# A nanobody against a Caldicellulosiruptor nucleotidyltransferase domain

The starting design is a nanobody whose CDR loops lie across a helical face and neighbouring strands of a nucleotidyltransferase domain-containing protein from Caldicellulosiruptor.

Target sequence: MIDLELVKSIIIQNLKNLGINVQDVYIFGSRSRSDFSEESDYDIFTVIDDYNGYNKKQLWWTLYKSLHEEFPCIAFDILIRTVKEFEIEKQVVNTLSHEVFIEGKKI

Starting nanobody: DVQLVESGGGVVQPGGSLRLSCVASGYTDDILYMGWYRQAPGKEREKVAHIYIENYTEYADSAKGRFTISRDESKNTVYLQMNSLRPEDTAAYYCRAKILDEREGYWGQGTLVTVSS

The two are predicted to dock like this:
Amino acid sequence: MIDLELVKSIIIQNLKNLGINVQDVYIFGSRSRSDFSEESDYDIFTVIDDYNGYNKKQLWWTLYKSLHEEFPCIAFDILIRTVKEFEIEKQVVNTLSHEVFIEGKKI
Amino acid sequence: DVQLVESGGGVVQPGGSLRLSCVASGYTDDILYMGWYRQAPGKEREKVAHIYIENYTEYADSAKGRFTISRDESKNTVYLQMNSLRPEDTAAYYCRAKILDEREGYWGQGTLVTVSS
Repeated sequence: MIDLELVKSIIIQNLKNLGINVQDVYIFGSRSRSDFSEESDYDIFTVIDDYNGYNKKQLWWTLYKSLHEEFPCIAFDILIRTVKEFEIEKQVVNTLSHEVFIEGKKI
Repeated sequence: DVQLVESGGGVVQPGGSLRLSCVASGYTDDILYMGWYRQAPGKEREKVAHIYIENYTEYADSAKGRFTISRDESKNTVYLQMNSLRPEDTAAYYCRAKILDEREGYWGQGTLVTVSS
């Protein structure tokens, strides 16, 4: 198991450098039911206050690159939502936010 | 449905060249990266090259200096130009893509490359 406190701190610091405050970070792991899947080792869901003018792809790249540099042998799947998006979406069945709401673990 | 269709494989002599292509279709959000993997008989699948957003590229040590990954964004197509081919490059080559906000990555069905005299 990798150091989840370090994962969280990397996420928080890199987004803070962009003027973005992290509300919560969750892990979730639905790949445990897929016996033949070559999916990510960790699914990371980050809830932020605001995109601060960045699009989701830019933020994804920021986090992916910093985590990959620290953990080069770990496959991360990174998902980002604002608090507003998460609150709305978590109530909608078959969304990623709903899955995180039901079975995600805050780190 | 996301589909990745590879082409360009074949039989070539050592020192020869091949260009692989992978066309992506059916995705609903941005492609975060595409890449090439290969699997030789009896071996595990291994990364050959990735091309990420912002045109950042990565290569396996065995590919550096001989292979070039590139992208035509207007056609959602990724290429692998393979030069100075060696017998150890013989493998099935698979395209992979990762899509924004999707947990699963996608694989093509593969294209065979055989390097033999």

The structures and binding effects here, however plausible, are only predictions. Residues are numbered sequentially along each chain, not by an antibody scheme.

In CDR1, Asp30 rests on target Lys57 and Leu32 on target Trp60. CDR2 gathers Tyr52, Ile53 and Tyr56 around target Trp61, with Tyr52 also reaching target Tyr64. CDR3 supplies the salt bridges: Lys98 to target Asp77, Asp101 to target Lys56 and Arg81, and Arg103 to target Glu99.

Each trial alters the parent sequence, the best design so far, and its changes carry forward only if it improves on that parent.

## The binding loops and their surroundings

Trial 1 puts aspartate in place of Tyr56 and serine in place of Asp101. The variant is predicted to associate with the target far less readily than the parent sequence. It has no reliable pose, so we can only say what is taken away: a ring that lay on target Trp61 and a carboxylate that paired with target Lys56 and Arg81. Either loss could be responsible.

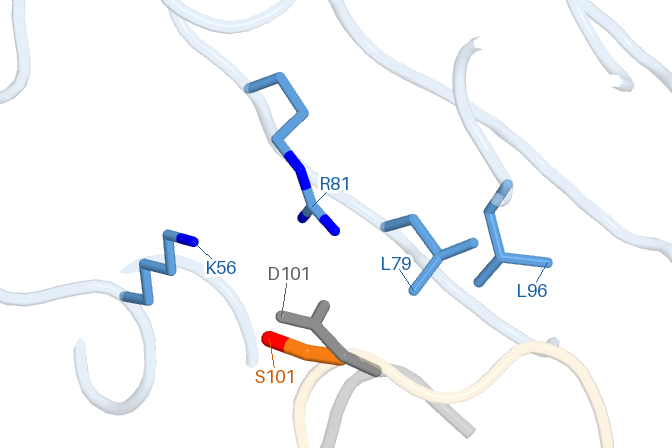
Serine in place of Asp101 near target Lys56 and Arg81, with the old side chain gray, the new one orange and target residues blue. Dashes in these pictures mark polar contacts in a single prediction; the text counts only contacts that most of the models share.

With phenylalanine in place of Tyr33 and valine in place of Ile99, trial 2 is expected to outperform the parent sequence, and takes over that role. Either ring at 33 only grazes target Trp60, and neither residue at 99 holds a contact. Nearby, Asp29 gains a backbone hydrogen bond to target Lys57 as Asp30 lets go of it. A small resettling of CDR1 may explain the gain.

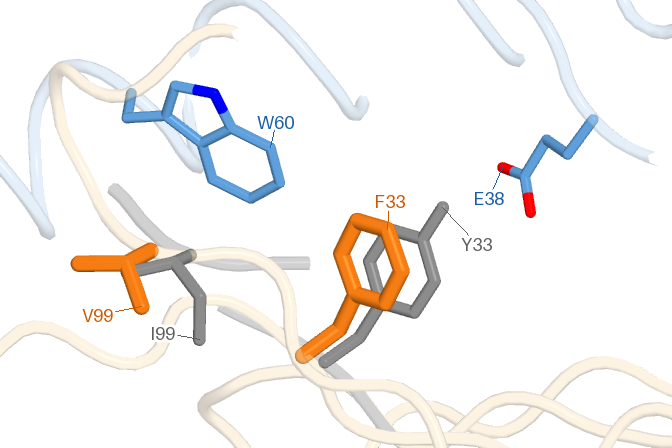
Phenylalanine in place of Tyr33 and valine in place of Ile99, with target Glu38 and Trp60.

For trial 3, proline in place of His50 and glutamate in place of Arg96, the predicted call is worse. Neither position holds on to the target before or after, so the contacts offer no explanation. A proline or a reversed charge could disturb the support beneath the loops.

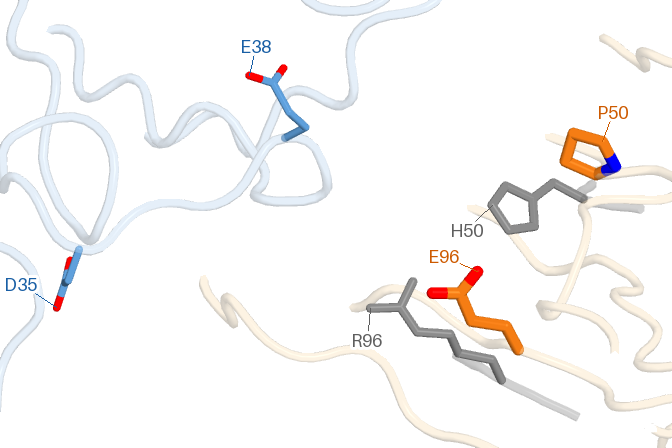
Proline in place of His50 and glutamate in place of Arg96, with target Asp35 and Glu38.

## The helix from Lys56 to His68

In trial 4, serine in place of Leu32 and isoleucine in place of Leu100 disfavor binding in the model. Ser32 still touches target Trp60, and Ile100 extends from target Lys56 to Lys57 and Trp60. The binder's Tyr56 and Glu58 even gain hydrogen bonds to target His68 and Tyr64, respectively. These additions may not make up for a small polar side chain covering an indole less well than leucine does.

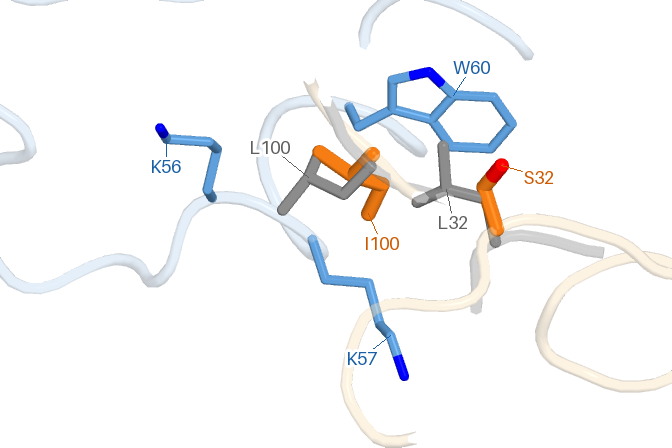
Serine in place of Leu32 and isoleucine in place of Leu100, with target Lys56, Lys57 and Trp60.

Trial 5, proline in place of Ile53 and leucine in place of Thr57, is likely beneficial for binding and becomes the parent sequence. Pro53 keeps target Trp61 but gives up Lys57, while position 57 of the binder stays out of contact. Around them, Ile31 gains a backbone hydrogen bond to target Lys57, Glu54 hydrogen-bonds to Trp61, and Tyr56 reaches Lys65, though Tyr52 slips off Trp60. Proline may hold CDR2 in a useful shape, but the leucine could also contribute.

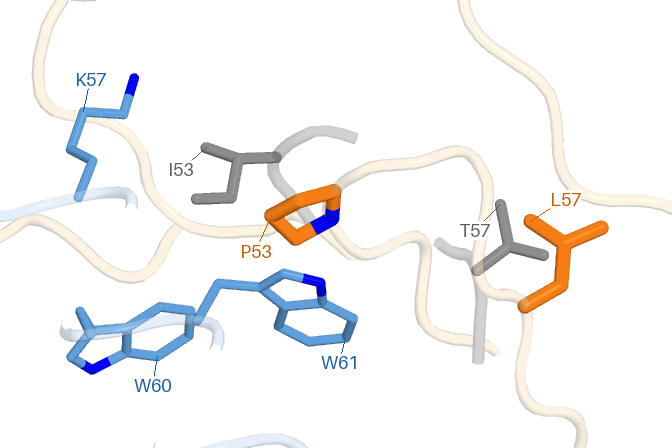
Proline in place of Ile53 and leucine in place of Thr57, with target Lys57, Trp60 and Trp61.

Trial 6 has tyrosine in place of Phe33 and arginine in place of Tyr52, and the computed outcome is strongly negative for binding. Phe33, which by now leans on target Trp60, loses that contact as tyrosine. Arg52 lies against target Tyr64 and hydrogen-bonds to it, but abandons Trp61. Stripping aromatic cover from the tryptophans is a plausible cause.

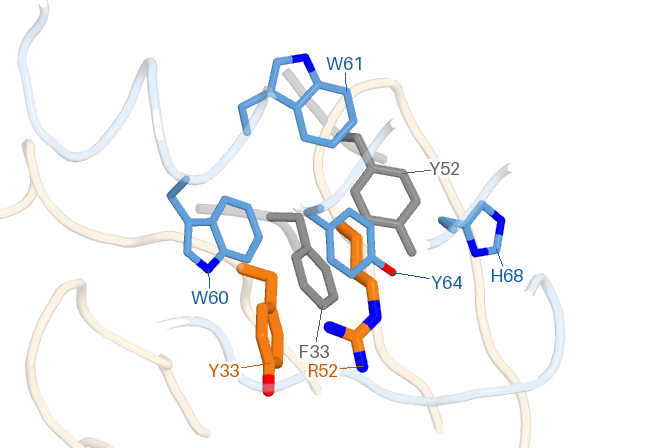
Tyrosine in place of Phe33 and arginine in place of Tyr52, with target Trp60, Trp61 and Tyr64.

With aspartate in place of Glu58 and serine in place of Gly105, trial 7 is predicted to associate more readily and is the new parent sequence. Glu58 hydrogen-bonded to target His68, whereas the shorter aspartate only brushes it. Tyr56 now settles against His68 and Tyr52 regains target Trp60, though Arg103 loses packing on target Asp43. Position 105 makes no lasting contact either way. Withdrawing the longer acid perhaps lets the tyrosines seat better.

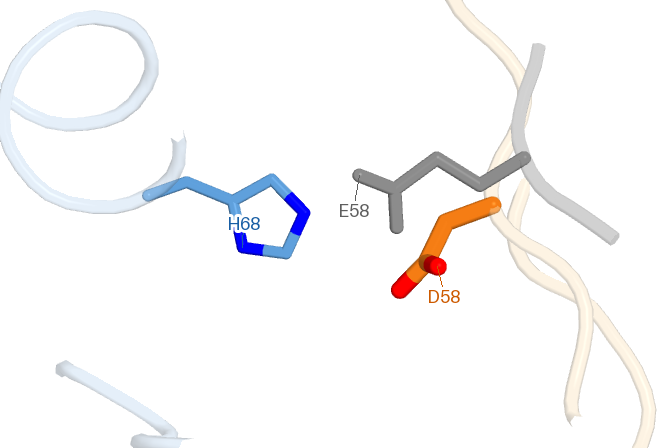
Aspartate in place of Glu58, with target His68.

Trial 8 introduces valine in place of Phe33 and aspartate in place of Glu54, and the parent sequence is expected to remain the better binder. Val33 still meets target Trp60, Asp54 still hydrogen-bonds to Trp61, and Pro53 adds a contact with Trp60. The same partners are engaged, so any loss presumably lies in the quality of fit of the smaller side chains.

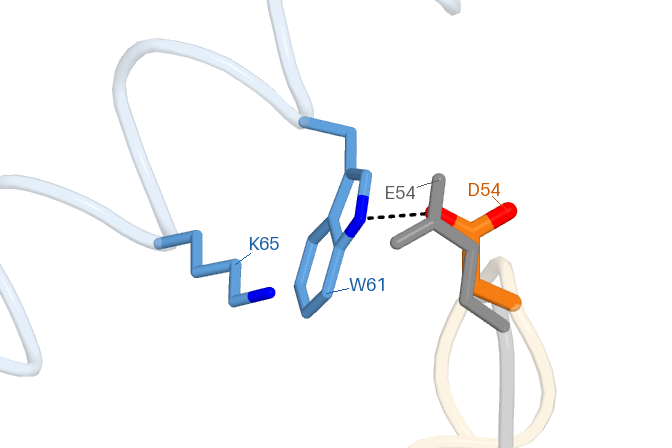
Aspartate in place of Glu54, with target Trp61 and Lys65.

For methionine in place of Leu32 and glutamine in place of Tyr52, trial 9, the predicted call is far worse. Methionine keeps leucine's partners, target Lys57 and Trp60. Glutamine preserves the tyrosine's hydrogen bond to target Tyr64 and still touches Trp61, but loses Trp60. Glu54 and Tyr56 also release target Trp61 and Lys65, respectively. This suggests that the hydrogen bond at 52 is no substitute for the ring.

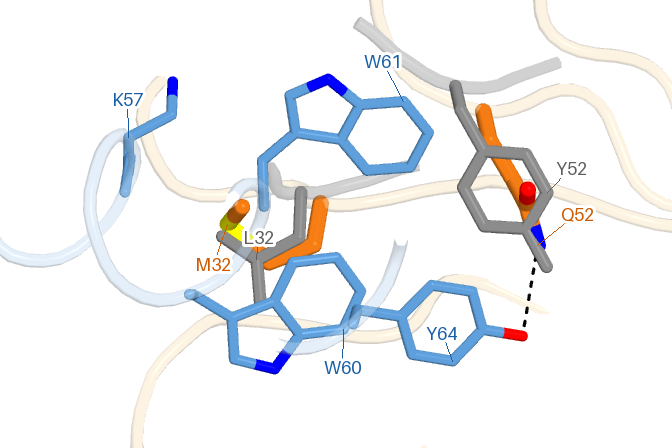
Methionine in place of Leu32 and glutamine in place of Tyr52, with target Lys57, Trp60, Trp61 and Tyr64.

In trial 10, arginine in place of Pro53 and glutamine in place of Asp58 disfavor modelled binding. Arg53 stays on target Trp61 and Gln58 restores a hydrogen bond to target His68. However, Glu54 loses its bond to Trp61 and Tyr56 leaves Lys65. Those contacts arrived in the trial that introduced proline, which fits the idea that it shapes the loop.

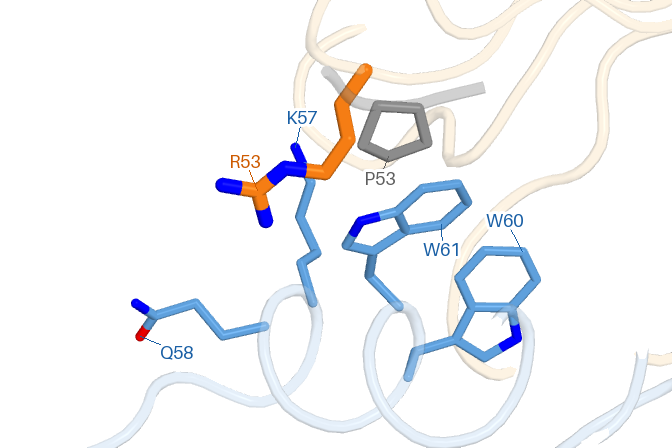
Arginine in place of Pro53, with target Lys57, Trp60 and Trp61.

## The patch at Lys56 and Arg81

Trial 11, isoleucine in place of Phe33 and asparagine in place of Asp101, is likely very detrimental to binding. Ile33 remains on target Trp60, although Asp29 loses its backbone bond to target Lys57. Asn101 hydrogen-bonds to target Arg81, but the salt bridges to Arg81 and Lys56 are gone. Since asparagine is nearly the shape of aspartate, the missing charge is the natural suspect.

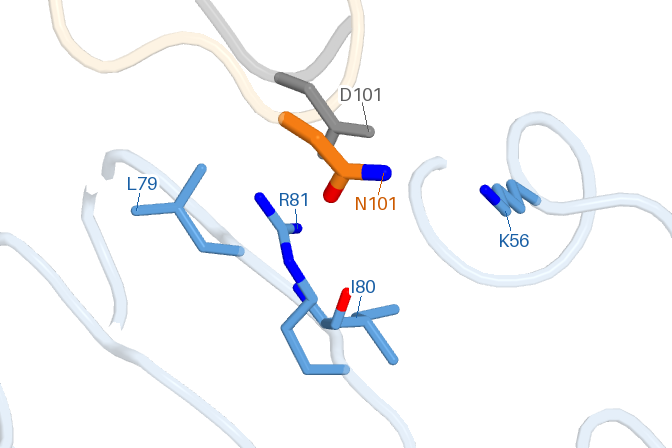
Asparagine in place of Asp101, with target Lys56 and Arg81.

Trial 12 puts tyrosine in place of Ile31 and threonine in place of Asp101, with a computed outcome that is strongly negative. Tyr31 keeps the hydrogen bond to target Lys57, which needs only the backbone. Thr101 holds no contact at all, leaving target Lys56 and Arg81 without their acidic partner. CDR1 loosens too, with Asp29 leaving target Lys57 and Phe33 leaving Trp60.

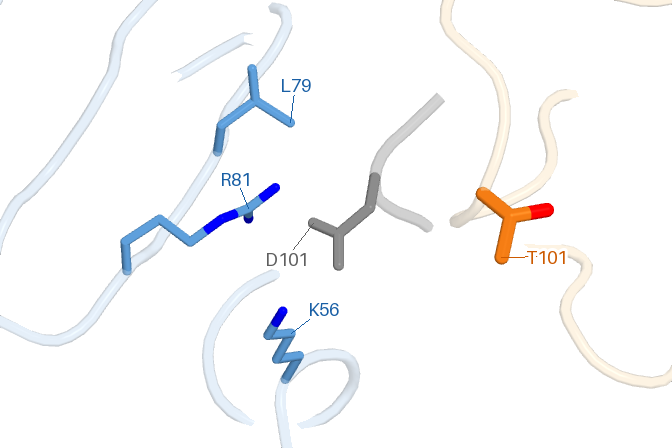
Threonine in place of Asp101, with target Lys56, Leu79 and Arg81.

With tyrosine in place of Leu100 and glutamate in place of Asp101, trial 13 is predicted to associate less readily than the parent sequence. Glutamate retains the salt bridges, and Tyr100 keeps target Lys56 while adding Trp60 and a hydrogen bond to the backbone of target Ile80. The contacts do not explain the decline, though the larger pair may fit awkwardly. The setback is milder than in the trials with a neutral residue at 101, consistent with a need for charge.

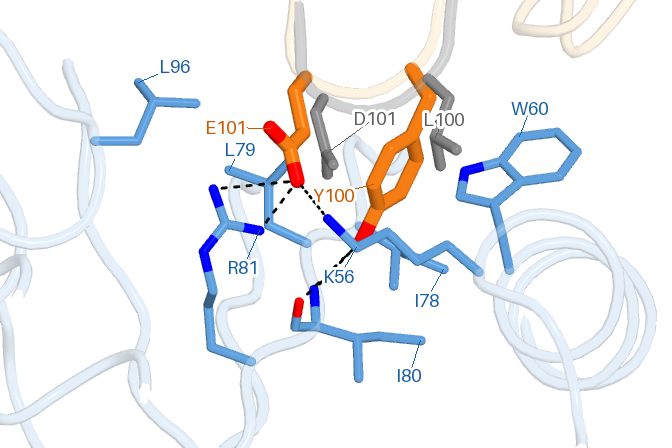
Tyrosine in place of Leu100 and glutamate in place of Asp101, with target Lys56, Trp60, Ile80 and Arg81.

## Where the aromatic and charged surfaces meet

Trial 14 places arginine in place of both Tyr56 and Lys98, and the parent sequence is expected to be much the better binder. Tyr56 spanned target Trp61, Lys65 and His68, but arginine touches only Lys65, itself positive. Arg98 keeps the bridge to target Asp77 yet comes close to target Arg33. Lost ring packing and charge repulsion probably outweigh a new bridge from Glu54 to target Lys65.

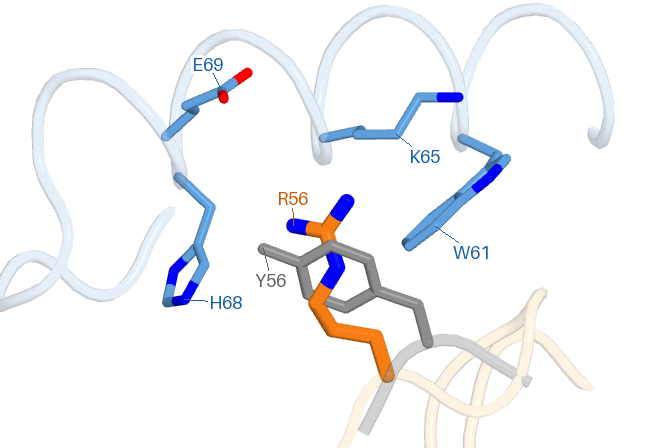
Arginine in place of Tyr56, with target Trp61, Lys65 and His68.

For trial 15, valine in place of Tyr52 and lysine in place of Leu100, the predicted call is far worse. No dependable pose emerges. Valine is presumably too small to span target Trp60, Trp61 and Tyr64, and lysine brings a like charge to where leucine lay on target Lys56.

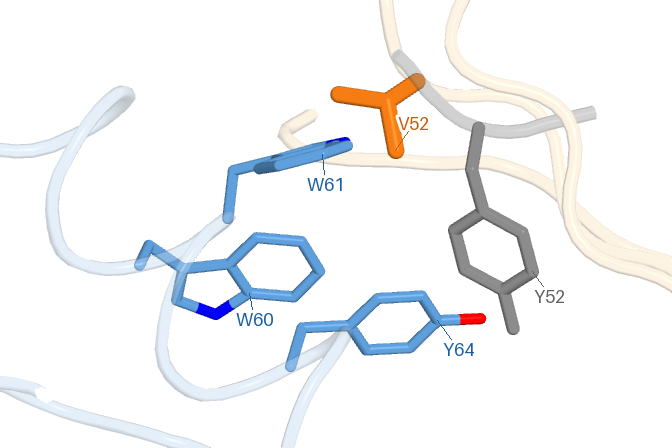
Valine in place of Tyr52, with target Trp60, Trp61 and Tyr64.

In trial 16, glycine in place of Leu32 and glutamine in place of Leu100 strongly disfavor predicted binding. Again the model cannot place the binder with confidence. The leucines covered target Trp60 and the lysines at 56 and 57, whose hydrocarbon stems offer a packing surface that glycine and glutamine probably use poorly.

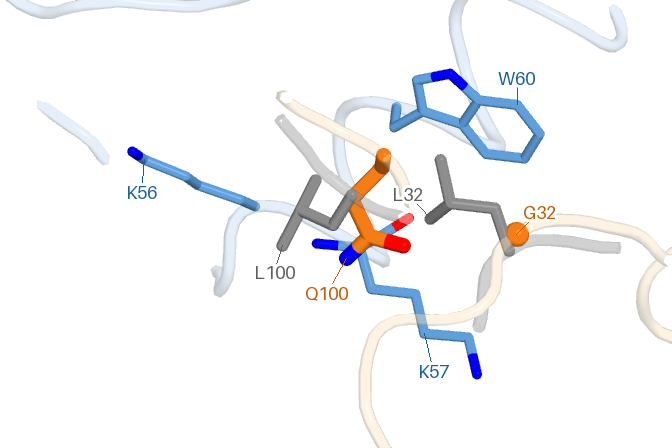
Glycine in place of Leu32 and glutamine in place of Leu100, with target Lys56, Lys57 and Trp60.

## What the target wants

The best design overall comes from trial 7 and carries Phe33, Pro53, Leu57, Asp58, Val99 and Ser105. It is predicted to bind far better than the start, with a confidently modelled interface.

Final nanobody: DVQLVESGGGVVQPGGSLRLSCVASGYTDDILFMGWYRQAPGKEREKVAHIYPENYLDYADSAKGRFTISRDESKNTVYLQMNSLRPEDTAAYYCRAKVLDERESYWGQGTLVTVSS

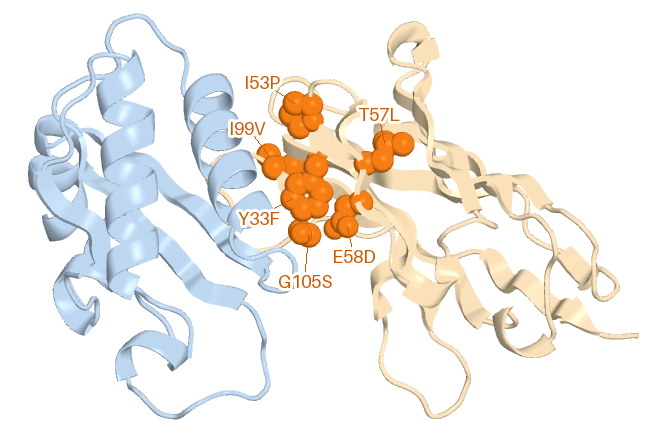
The final complex, with the target pale blue, the binder pale orange and side chains that differ from the start as orange spheres.

Every trial paired its changes, so preferences at single positions are inferences. The predictions favor aromatic cover on the target helix: the binder's Tyr52 over Trp60, Trp61 and Tyr64, its Tyr56 along Trp61, Lys65 and His68, and its Phe33 on Trp60. They favor leucines at 32 and 100 against the target's lysines, and Pro53 and Glu54 at Trp61. In CDR3 they favor an acid at 101, preferably aspartate, facing target Lys56 and Arg81. The best design also keeps Lys98 for target Asp77 and Arg103 for target Asp43 and Glu99, although Arg103 was never varied.

The predictions argue against neutralizing 101, giving up either CDR2 tyrosine, or bringing positive charge up to the target's lysines and arginines. They also give little reason to chase a hydrogen bond from position 58 to target His68, or extra contacts for their own sake.